A lysine on a helix, flanked by glutamates, marks the site that this antibody Fv addresses on a glycosyltransferase 2-like domain-containing protein from Flavobacteriales. All structures and binding effects described here come from computation, not experiment.

Target sequence: MKISIVTINYNDVSGLERTIKSVQKQTSKDFEHIIIDGGSNDASKELIEKNKSRFSYNISEPDQGVYDAMNKGIKKANGDYLLF

Starting Fv: VH: DVQLQESGPSLVKPSQTLSLTCSVTGDIFDNFELSWIRKFPGNRLEYMGYVNQNGRKYYNPSLKSRISITRDTSKNQYYLDLNSVTTEDTATYYCANLLDDYWGQGTLVTVSA VL: DIVLTQSPATLSVTPGNSVSLSCRASQSIKKYLHWYQQKSHESPRLLIKYAELRASGIPSRFRGRGRGTRFRLSINSVETEDFGMYFCQQSKGNNYTFGGGTKLEIK

Backbone model:
Amino acid sequence: MKISIVTINYNDVSGLERTIKSVQKQTSKDFEHIIIDGGSNDASKELIEKNKSRFSYNISEPDQGVYDAMNKGIKKANGDYLLF
Amino acid sequence: DVQLQESGPSLVKPSQTLSLTCSVTGDIFDNFELSWIRKFPGNRLEYMGYVNQNGRKYYNPSLKSRISITRDTSKNQYYLDLNSVTTEDTATYYCANLLDDYWGQGTLVTVSA
Amino acid sequence: DIVLTQSPATLSVTPGNSVSLSCRASQSIKKYLHWYQQKSHESPRLLIKYAELRASGIPSRFRGRGRGTRFRLSINSVETEDFGMYFCQQSKGNNYTFGGGTKLEIK
């Protein structure tokens, strides 16, 4: 596994869906997809749950901002490279 | 993209088994989930069940004793078998992937003596 | 089983006017509620997923809202191509049940 794709989301279910579908269309299998949701109150949690088999890790919980969310993703990444 | 197509007989006699095939073409994703849905003459939709690429299945409890949904991993084909049909099973049958919004065009099956 | 009750059964509207369709769930389904349109001789077409997210290619006049047990689909300035059947469908559990439908027809 070479690339860890980290997606950070907060109250943007439409952007989250576009990202999930874009990663899903990759022809390479040398990646993992990590979702860090900041405790959204739109439909983001439901979208994540229905797609969770596509992620190596996902979590929905309040965070302290973008850098906190990025650090959660870095901690869970198993790839040689990170892509945000 | 993914394309779905139902095929099978349009007429089945009561007490027989209704058997339909869903042929899937295109690049299907990991954990692809194939569902069967039917529409009755009164425009009521009924969810019948699914099978996914891991072989996991779900059947609507109202049909559980009569239904089987299977797949052929070598042919990208999915099957619906509904046993002991009656005229009340007359409907248009659809295969679909609900997560990614792919539908076949549907096939009308009439159950008649 | 989760039962979805749609109302009204039939809704007559003059094109250009706005309407709102109702779907009620027998228990909480959070935002696992989806809306479909089905015209005569066509397959169902996804309009709204997860209560509020428009599917690809769906005009902005279609809007969904709701959570828990009460959901609505709004169509602003109904156009002639909008007439047909509308179904809600839930995906909270594995039995992805549909509502009984609302027929949208020209007044």

Numbering is sequential along each chain. Initially, the light chain surrounds that lysine, target Lys50, and nearby Glu46, while the heavy chain reaches target Ser53 and Arg54. Each trial is compared with the reference, the best design so far.

## Trial 1

Changing heavy-chain Phe29 to Gln and light-chain Leu53 to Ile sharply decreases predicted affinity. In the reference, Phe29 rests against target Gln24, and Leu53 against target Val13, Ser14 and Glu17. Losing the ring or moving the aliphatic branch may disturb this packing, but the variant yields no reliable pose to inspect.

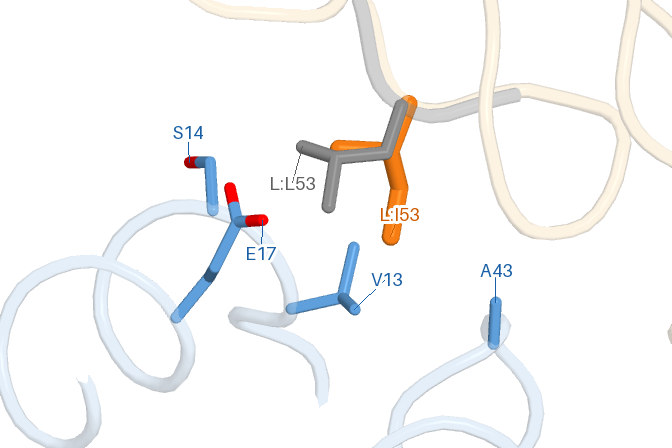
Light-chain Leu53 to Ile, overlaid on the reference pose, with the old side chain gray, the new one orange, and target Val13, Ser14 and Glu17 blue. Only one of the repeated predictions is pictured each time, with dashes for its possible hydrogen bonds; only those that persist from model to model count as bonds in the text.

## Trial 2

Heavy-chain Asn31 to Glu, with light-chain Tyr32 to Arg and Tyr50 to Met, scores far below the reference. Asn31 hydrogen-bonds to target Ser53, and the tyrosines together cover target Glu46, Leu47, Glu49 and Lys50. Flexible side chains may replace these rings poorly, though the new arrangement is uncertain.

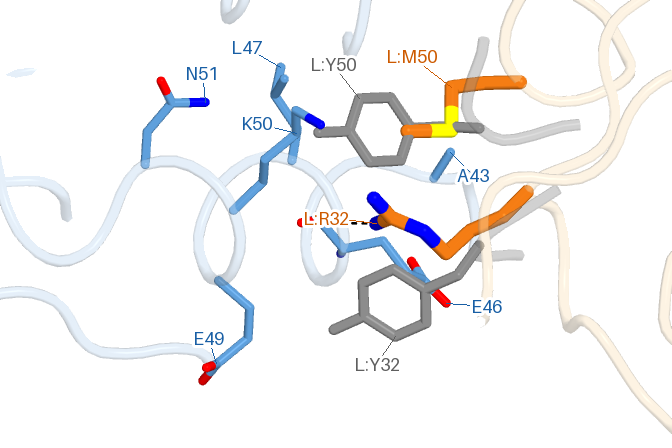
Light-chain Tyr32 to Arg and Tyr50 to Met, near target Glu46 and Lys50.

## Trial 3

Light-chain Lys49 to Glu and Ser91 to Glu are together predicted to be very damaging. Framework Lys49 forms a salt bridge with target Glu17, and the Ser91 backbone hydrogen-bonds to target Lys50. The variant cannot be placed confidently, but reversing the charge at position 49 plausibly repels Glu17.

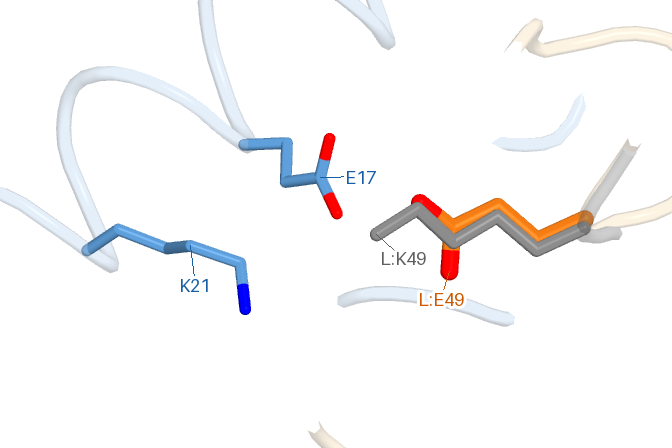
Light-chain Lys49 to Glu, overlaid on the reference pose beside target Glu17 and Lys21.

## Trial 4

With heavy-chain Asn31 to His and light-chain Ser91 to Asp, predicted binding is improved. Asp91 keeps the backbone hydrogen bond to target Lys50 and adds packing and a salt bridge to it. His31 trades a hydrogen bond to target Ser53 for packing against Ser53 and Arg54. The new charge pair probably helps, although neither substitution is tested alone. Both are carried forward.

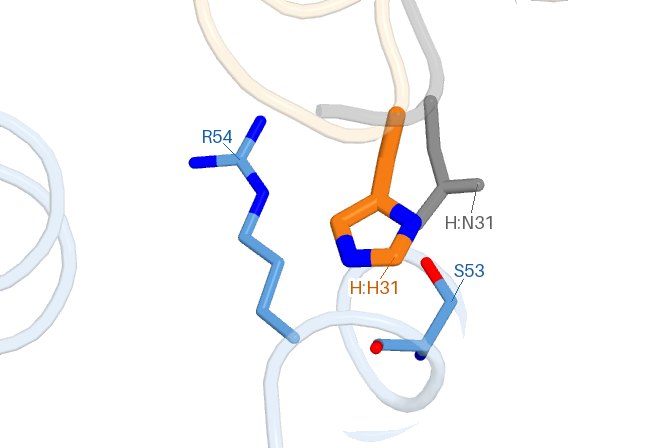
Heavy-chain Asn31 to His, beside target Ser53 and Arg54.

## Trial 5

Heavy-chain Leu99 to Met, with light-chain Tyr50 to Leu and Asp91 to Gly, reduces predicted binding. Leu50 still meets target Glu46 and Leu47 but no longer Lys50, and Gly91 makes no lasting contact. Heavy-chain position 99 only grazes the target either way. A looser hold on target Lys50 is the likely cost.

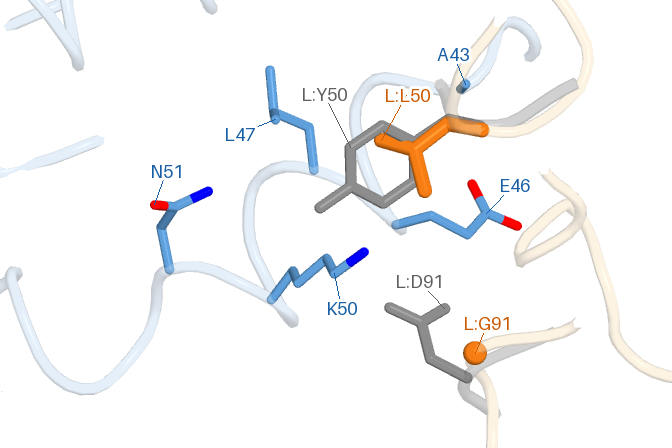
Light-chain Tyr50 to Leu and Asp91 to Gly, around target Glu46, Leu47 and Lys50.

## Trial 6

Predicted affinity decreases steeply on changing light-chain Lys31 to Tyr and Tyr32 to Val. In the reference, Lys31 lies against target Asp42, Ala43 and Glu46, and Tyr32 spans target Glu46, Glu49 and Lys50. Valine may be too short to cover that stretch, but no dependable pose emerges to separate the effects.

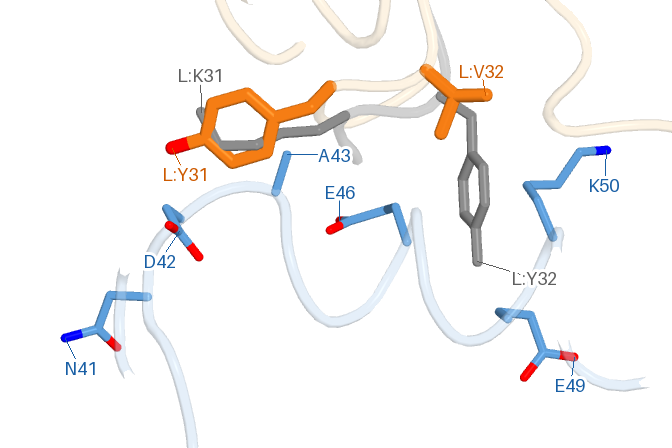
Light-chain Lys31 to Tyr and Tyr32 to Val, facing target Asp42, Glu46 and Lys50.

## Trial 7

Heavy-chain Phe29 to Leu, with light-chain Lys30 to Arg and Lys31 to Tyr, scores above the reference and replaces it. Arg30 adds a salt bridge to target Glu46. Tyr31 keeps the packing on target Asp42, Ala43 and Glu46, exchanging a hydrogen bond to Glu46 for one to the Asn41 backbone. Leu29 still touches target Gln24.

Light-chain Glu52 also loses its contacts with target Ala43 and its potentially repulsive approach to Asp42. Since Tyr31 is accommodated here, Val32 becomes the likelier liability in trial 6.

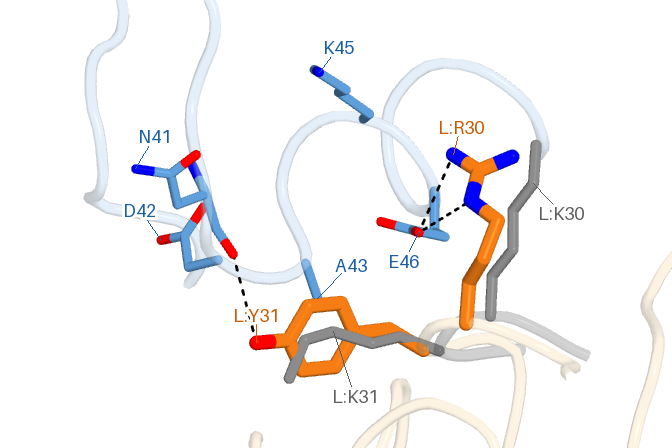
Light-chain Lys30 to Arg and Lys31 to Tyr, with target Asn41, Asp42, Ala43 and Glu46.

## Trial 8

Heavy-chain His31 to Asp and Leu99 to Arg, with light-chain Tyr50 to Phe, are predicted to be advantageous, and all enter the reference. Asp31 retains hydrogen bonding to target Ser53, though not to its backbone, and gains a salt bridge with Arg54. Arg99 hydrogen-bonds to the target Lys50 backbone, where leucine made only glancing contact. Phe50 packs as tyrosine did.

The new polar contacts apparently outweigh placing Arg99 near the like charge of target Arg54, and losing the contacts of heavy-chain Leu29 with target Gln24 and light-chain Gly93 with target Lys50.

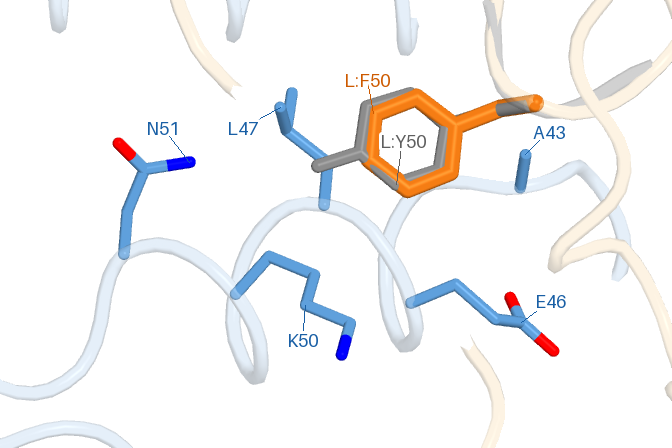
Light-chain Tyr50 to Phe, against target Ala43, Glu46, Leu47 and Lys50.

## Trial 9

Light-chain Arg30 to Glu, Tyr31 to Thr and Lys49 to Tyr greatly reduce predicted binding. They remove the salt-bridge partners of target Glu46 and Glu17, along with the ring that reaches target Asn41. The pose is unresolved, but an acid facing Glu46 is probably unfavorable.

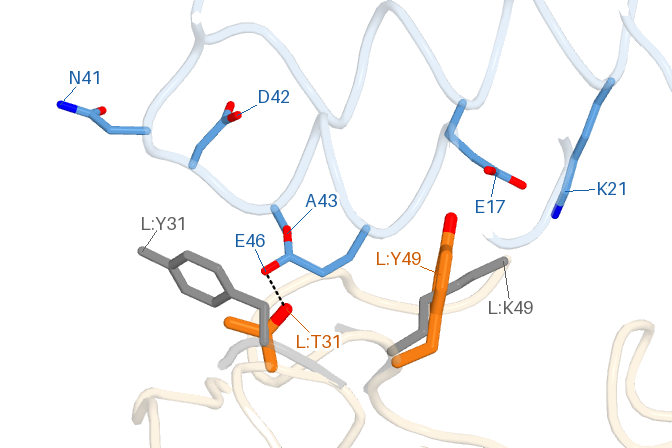
Light-chain Tyr31 to Thr and Lys49 to Tyr, with target Glu17, Asn41 and Glu46.

## Trial 10

Changing heavy-chain Leu29 to Tyr and light-chain Phe50 back to Tyr increases predicted affinity, and both are kept. Tyr50 covers the same target residues as phenylalanine, and Tyr29 merely brushes target Arg54. Heavy-chain Arg99 gains packing against target Lys50, but contacts at the substituted positions do not explain the gain.

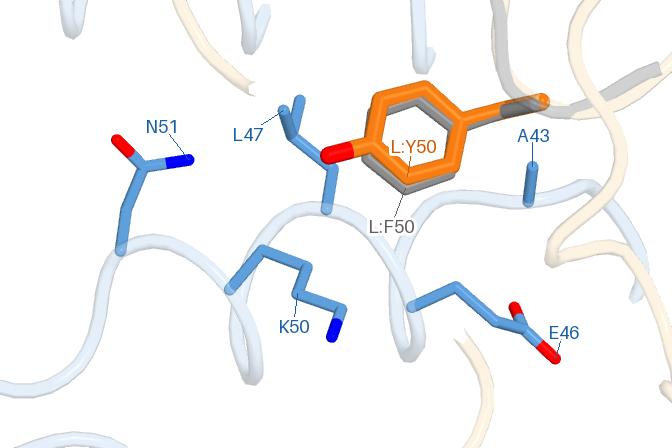
Light-chain Phe50 to Tyr, against target Ala43, Glu46, Leu47 and Lys50.

## Trial 11

Heavy-chain Asp31 to Leu with light-chain Tyr31 to Ser scores far below the reference. The leucine touches target Ser53 but loses the hydrogen bond there and the salt bridge to Arg54, which also parts from heavy-chain Asp100. The serine no longer reaches target Asn41 or Asp42. New contacts elsewhere, with target Gln24 and Glu49, evidently do not compensate.

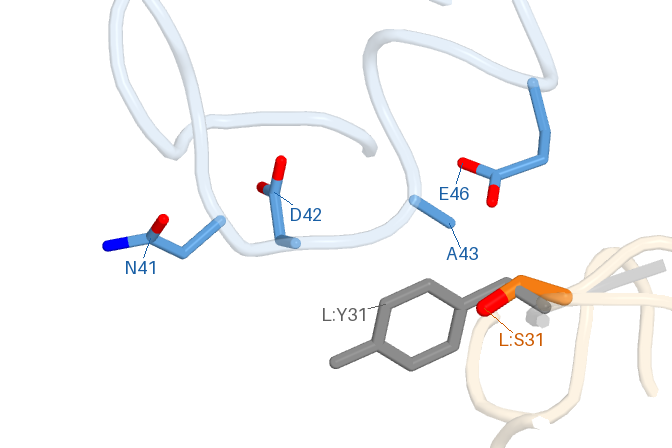
Light-chain Tyr31 to Ser, near target Asn41, Asp42, Ala43 and Glu46.

## Trial 12

Light-chain Tyr31 to His, Tyr32 to His and Asp91 to Trp are predicted to be severely damaging. Smaller rings replace those covering target Glu46, and a bulky neutral group replaces the acid paired with target Lys50. Either change could matter, and no trustworthy pose distinguishes them.

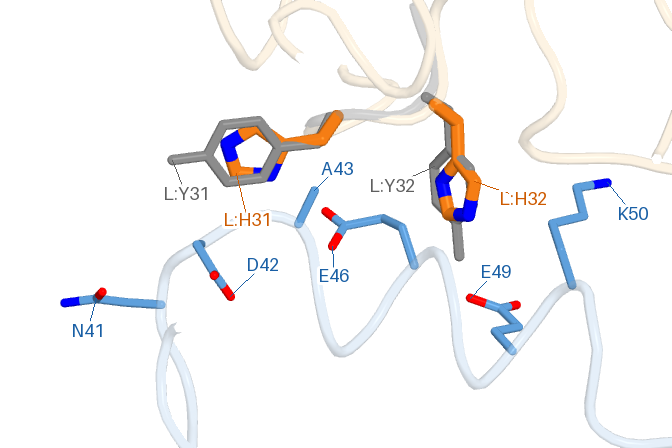
Light-chain Tyr31 to His and Tyr32 to His, beside target Asn41, Glu46 and Lys50.

## Trial 13

With light-chain Tyr31 to Ile, Leu53 to His and Tyr96 to Asp, predicted affinity decreases sharply. Ile31 loses target Asn41 and Asp42. His53 leaves target Ser14 and Glu17 for Val13 and the Asp42 backbone, while Asp96 lacks even the tyrosine's faint contact with target Lys50. Heavy-chain Arg99 and light-chain Tyr50 also stop packing against Lys50, suggesting a broader loosening.

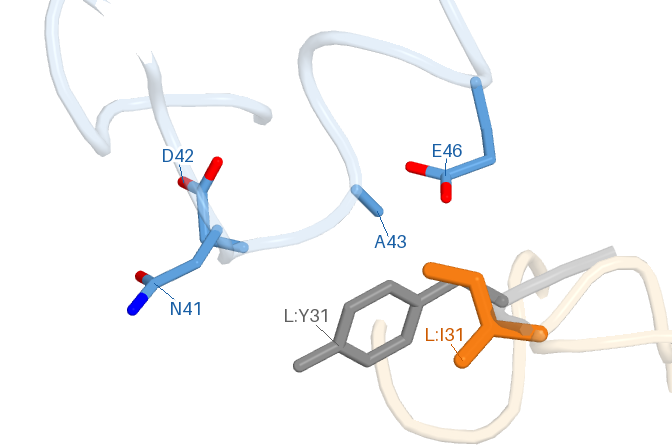
Light-chain Tyr31 to Ile, near target Asn41, Asp42, Ala43 and Glu46.

## Trial 14

Heavy-chain Asp100 to Met, with light-chain Tyr32 to Phe and Gly93 to Lys, strongly reduces predicted binding. Phe32 preserves the packing on target Glu46 and Lys50, but neither Met100 nor Lys93 holds a contact. The pose shifts, and heavy-chain Asp31 loses its hydrogen bond to target Ser53. Removing the salt bridge between Asp100 and target Arg54 plausibly contributes.

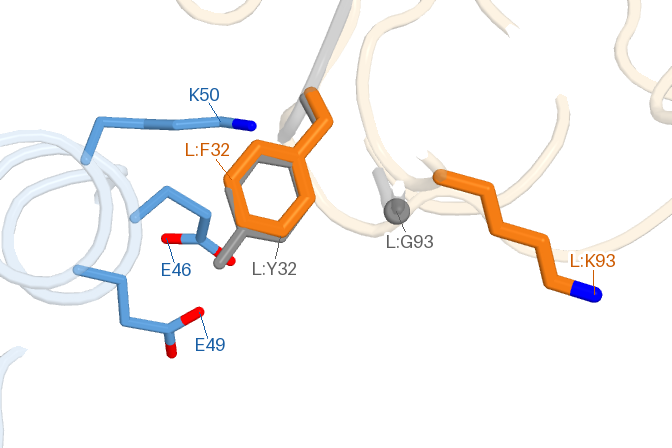
Light-chain Tyr32 to Phe and Gly93 to Lys, with target Glu46, Glu49 and Lys50.

## Trial 15

Heavy-chain Tyr29 to Thr, with light-chain Tyr31 to Asp and Asp91 to Gly, scores far below the reference. Tyr29 has little contact to lose, but Gly91 cannot form the salt bridge to target Lys50, and the new aspartate would face acidic target Asp42 and Glu46. Without a credible pose, these explanations remain tentative.

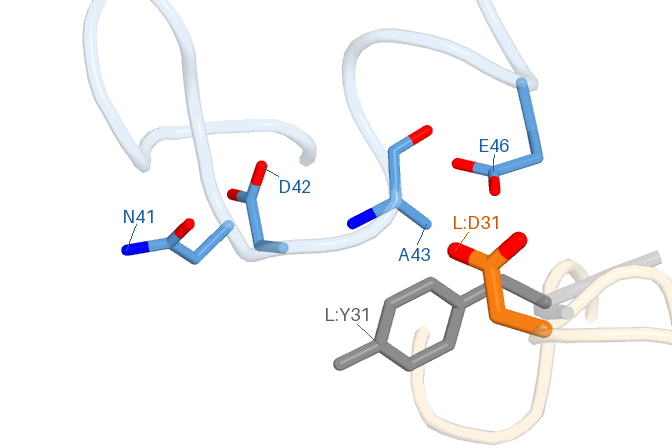
Light-chain Tyr31 to Asp, overlaid on the reference pose beside target Asp42 and Glu46.

## Final design and target preferences

The best design is that of trial 10, with predicted binding far above the start. It carries heavy-chain Tyr29, Asp31 and Arg99, and light-chain Arg30, Tyr31 and Asp91.

Final Fv: VH: DVQLQESGPSLVKPSQTLSLTCSVTGDIYDDFELSWIRKFPGNRLEYMGYVNQNGRKYYNPSLKSRISITRDTSKNQYYLDLNSVTTEDTATYYCANLRDDYWGQGTLVTVSA VL: DIVLTQSPATLSVTPGNSVSLSCRASQSIRYYLHWYQQKSHESPRLLIKYAELRASGIPSRFRGRGRGTRFRLSINSVETEDFGMYFCQQDKGNNYTFGGGTKLEIK

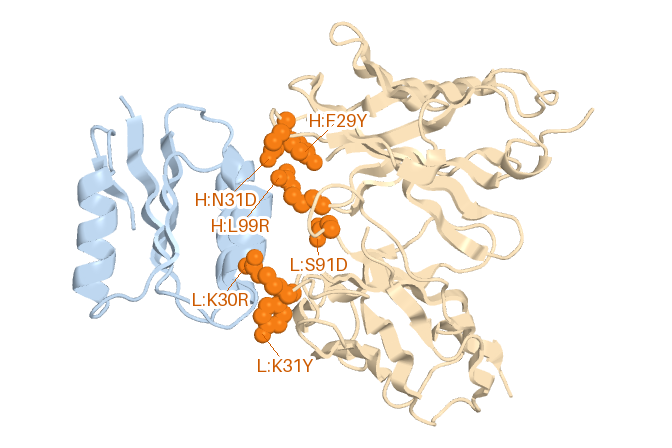
The final complex, with the target pale blue, the binder pale orange, and side chains that differ from the start as orange spheres.

Because substitutions come in groups, individual preferences are inferred. The predictions favor enclosing target Lys50 with a short acid at light-chain 91, aromatic rings at light-chain 32 and 50, and arginine at heavy-chain 99. They also favor matching charges on either side: aspartates at heavy-chain 31 and 100 for target Arg54, and basic residues at light-chain 30 and 49 for target Glu46 and Glu17. Tyrosine at light-chain 31 extends the interface to target Asn41, and leucine at light-chain 53 covers target Ser14 and Glu17.

The predictions disfavor neutralizing or reversing those paired charges, and replacing the light-chain tyrosines at 31, 32 and 50 with histidine or non-aromatic side chains.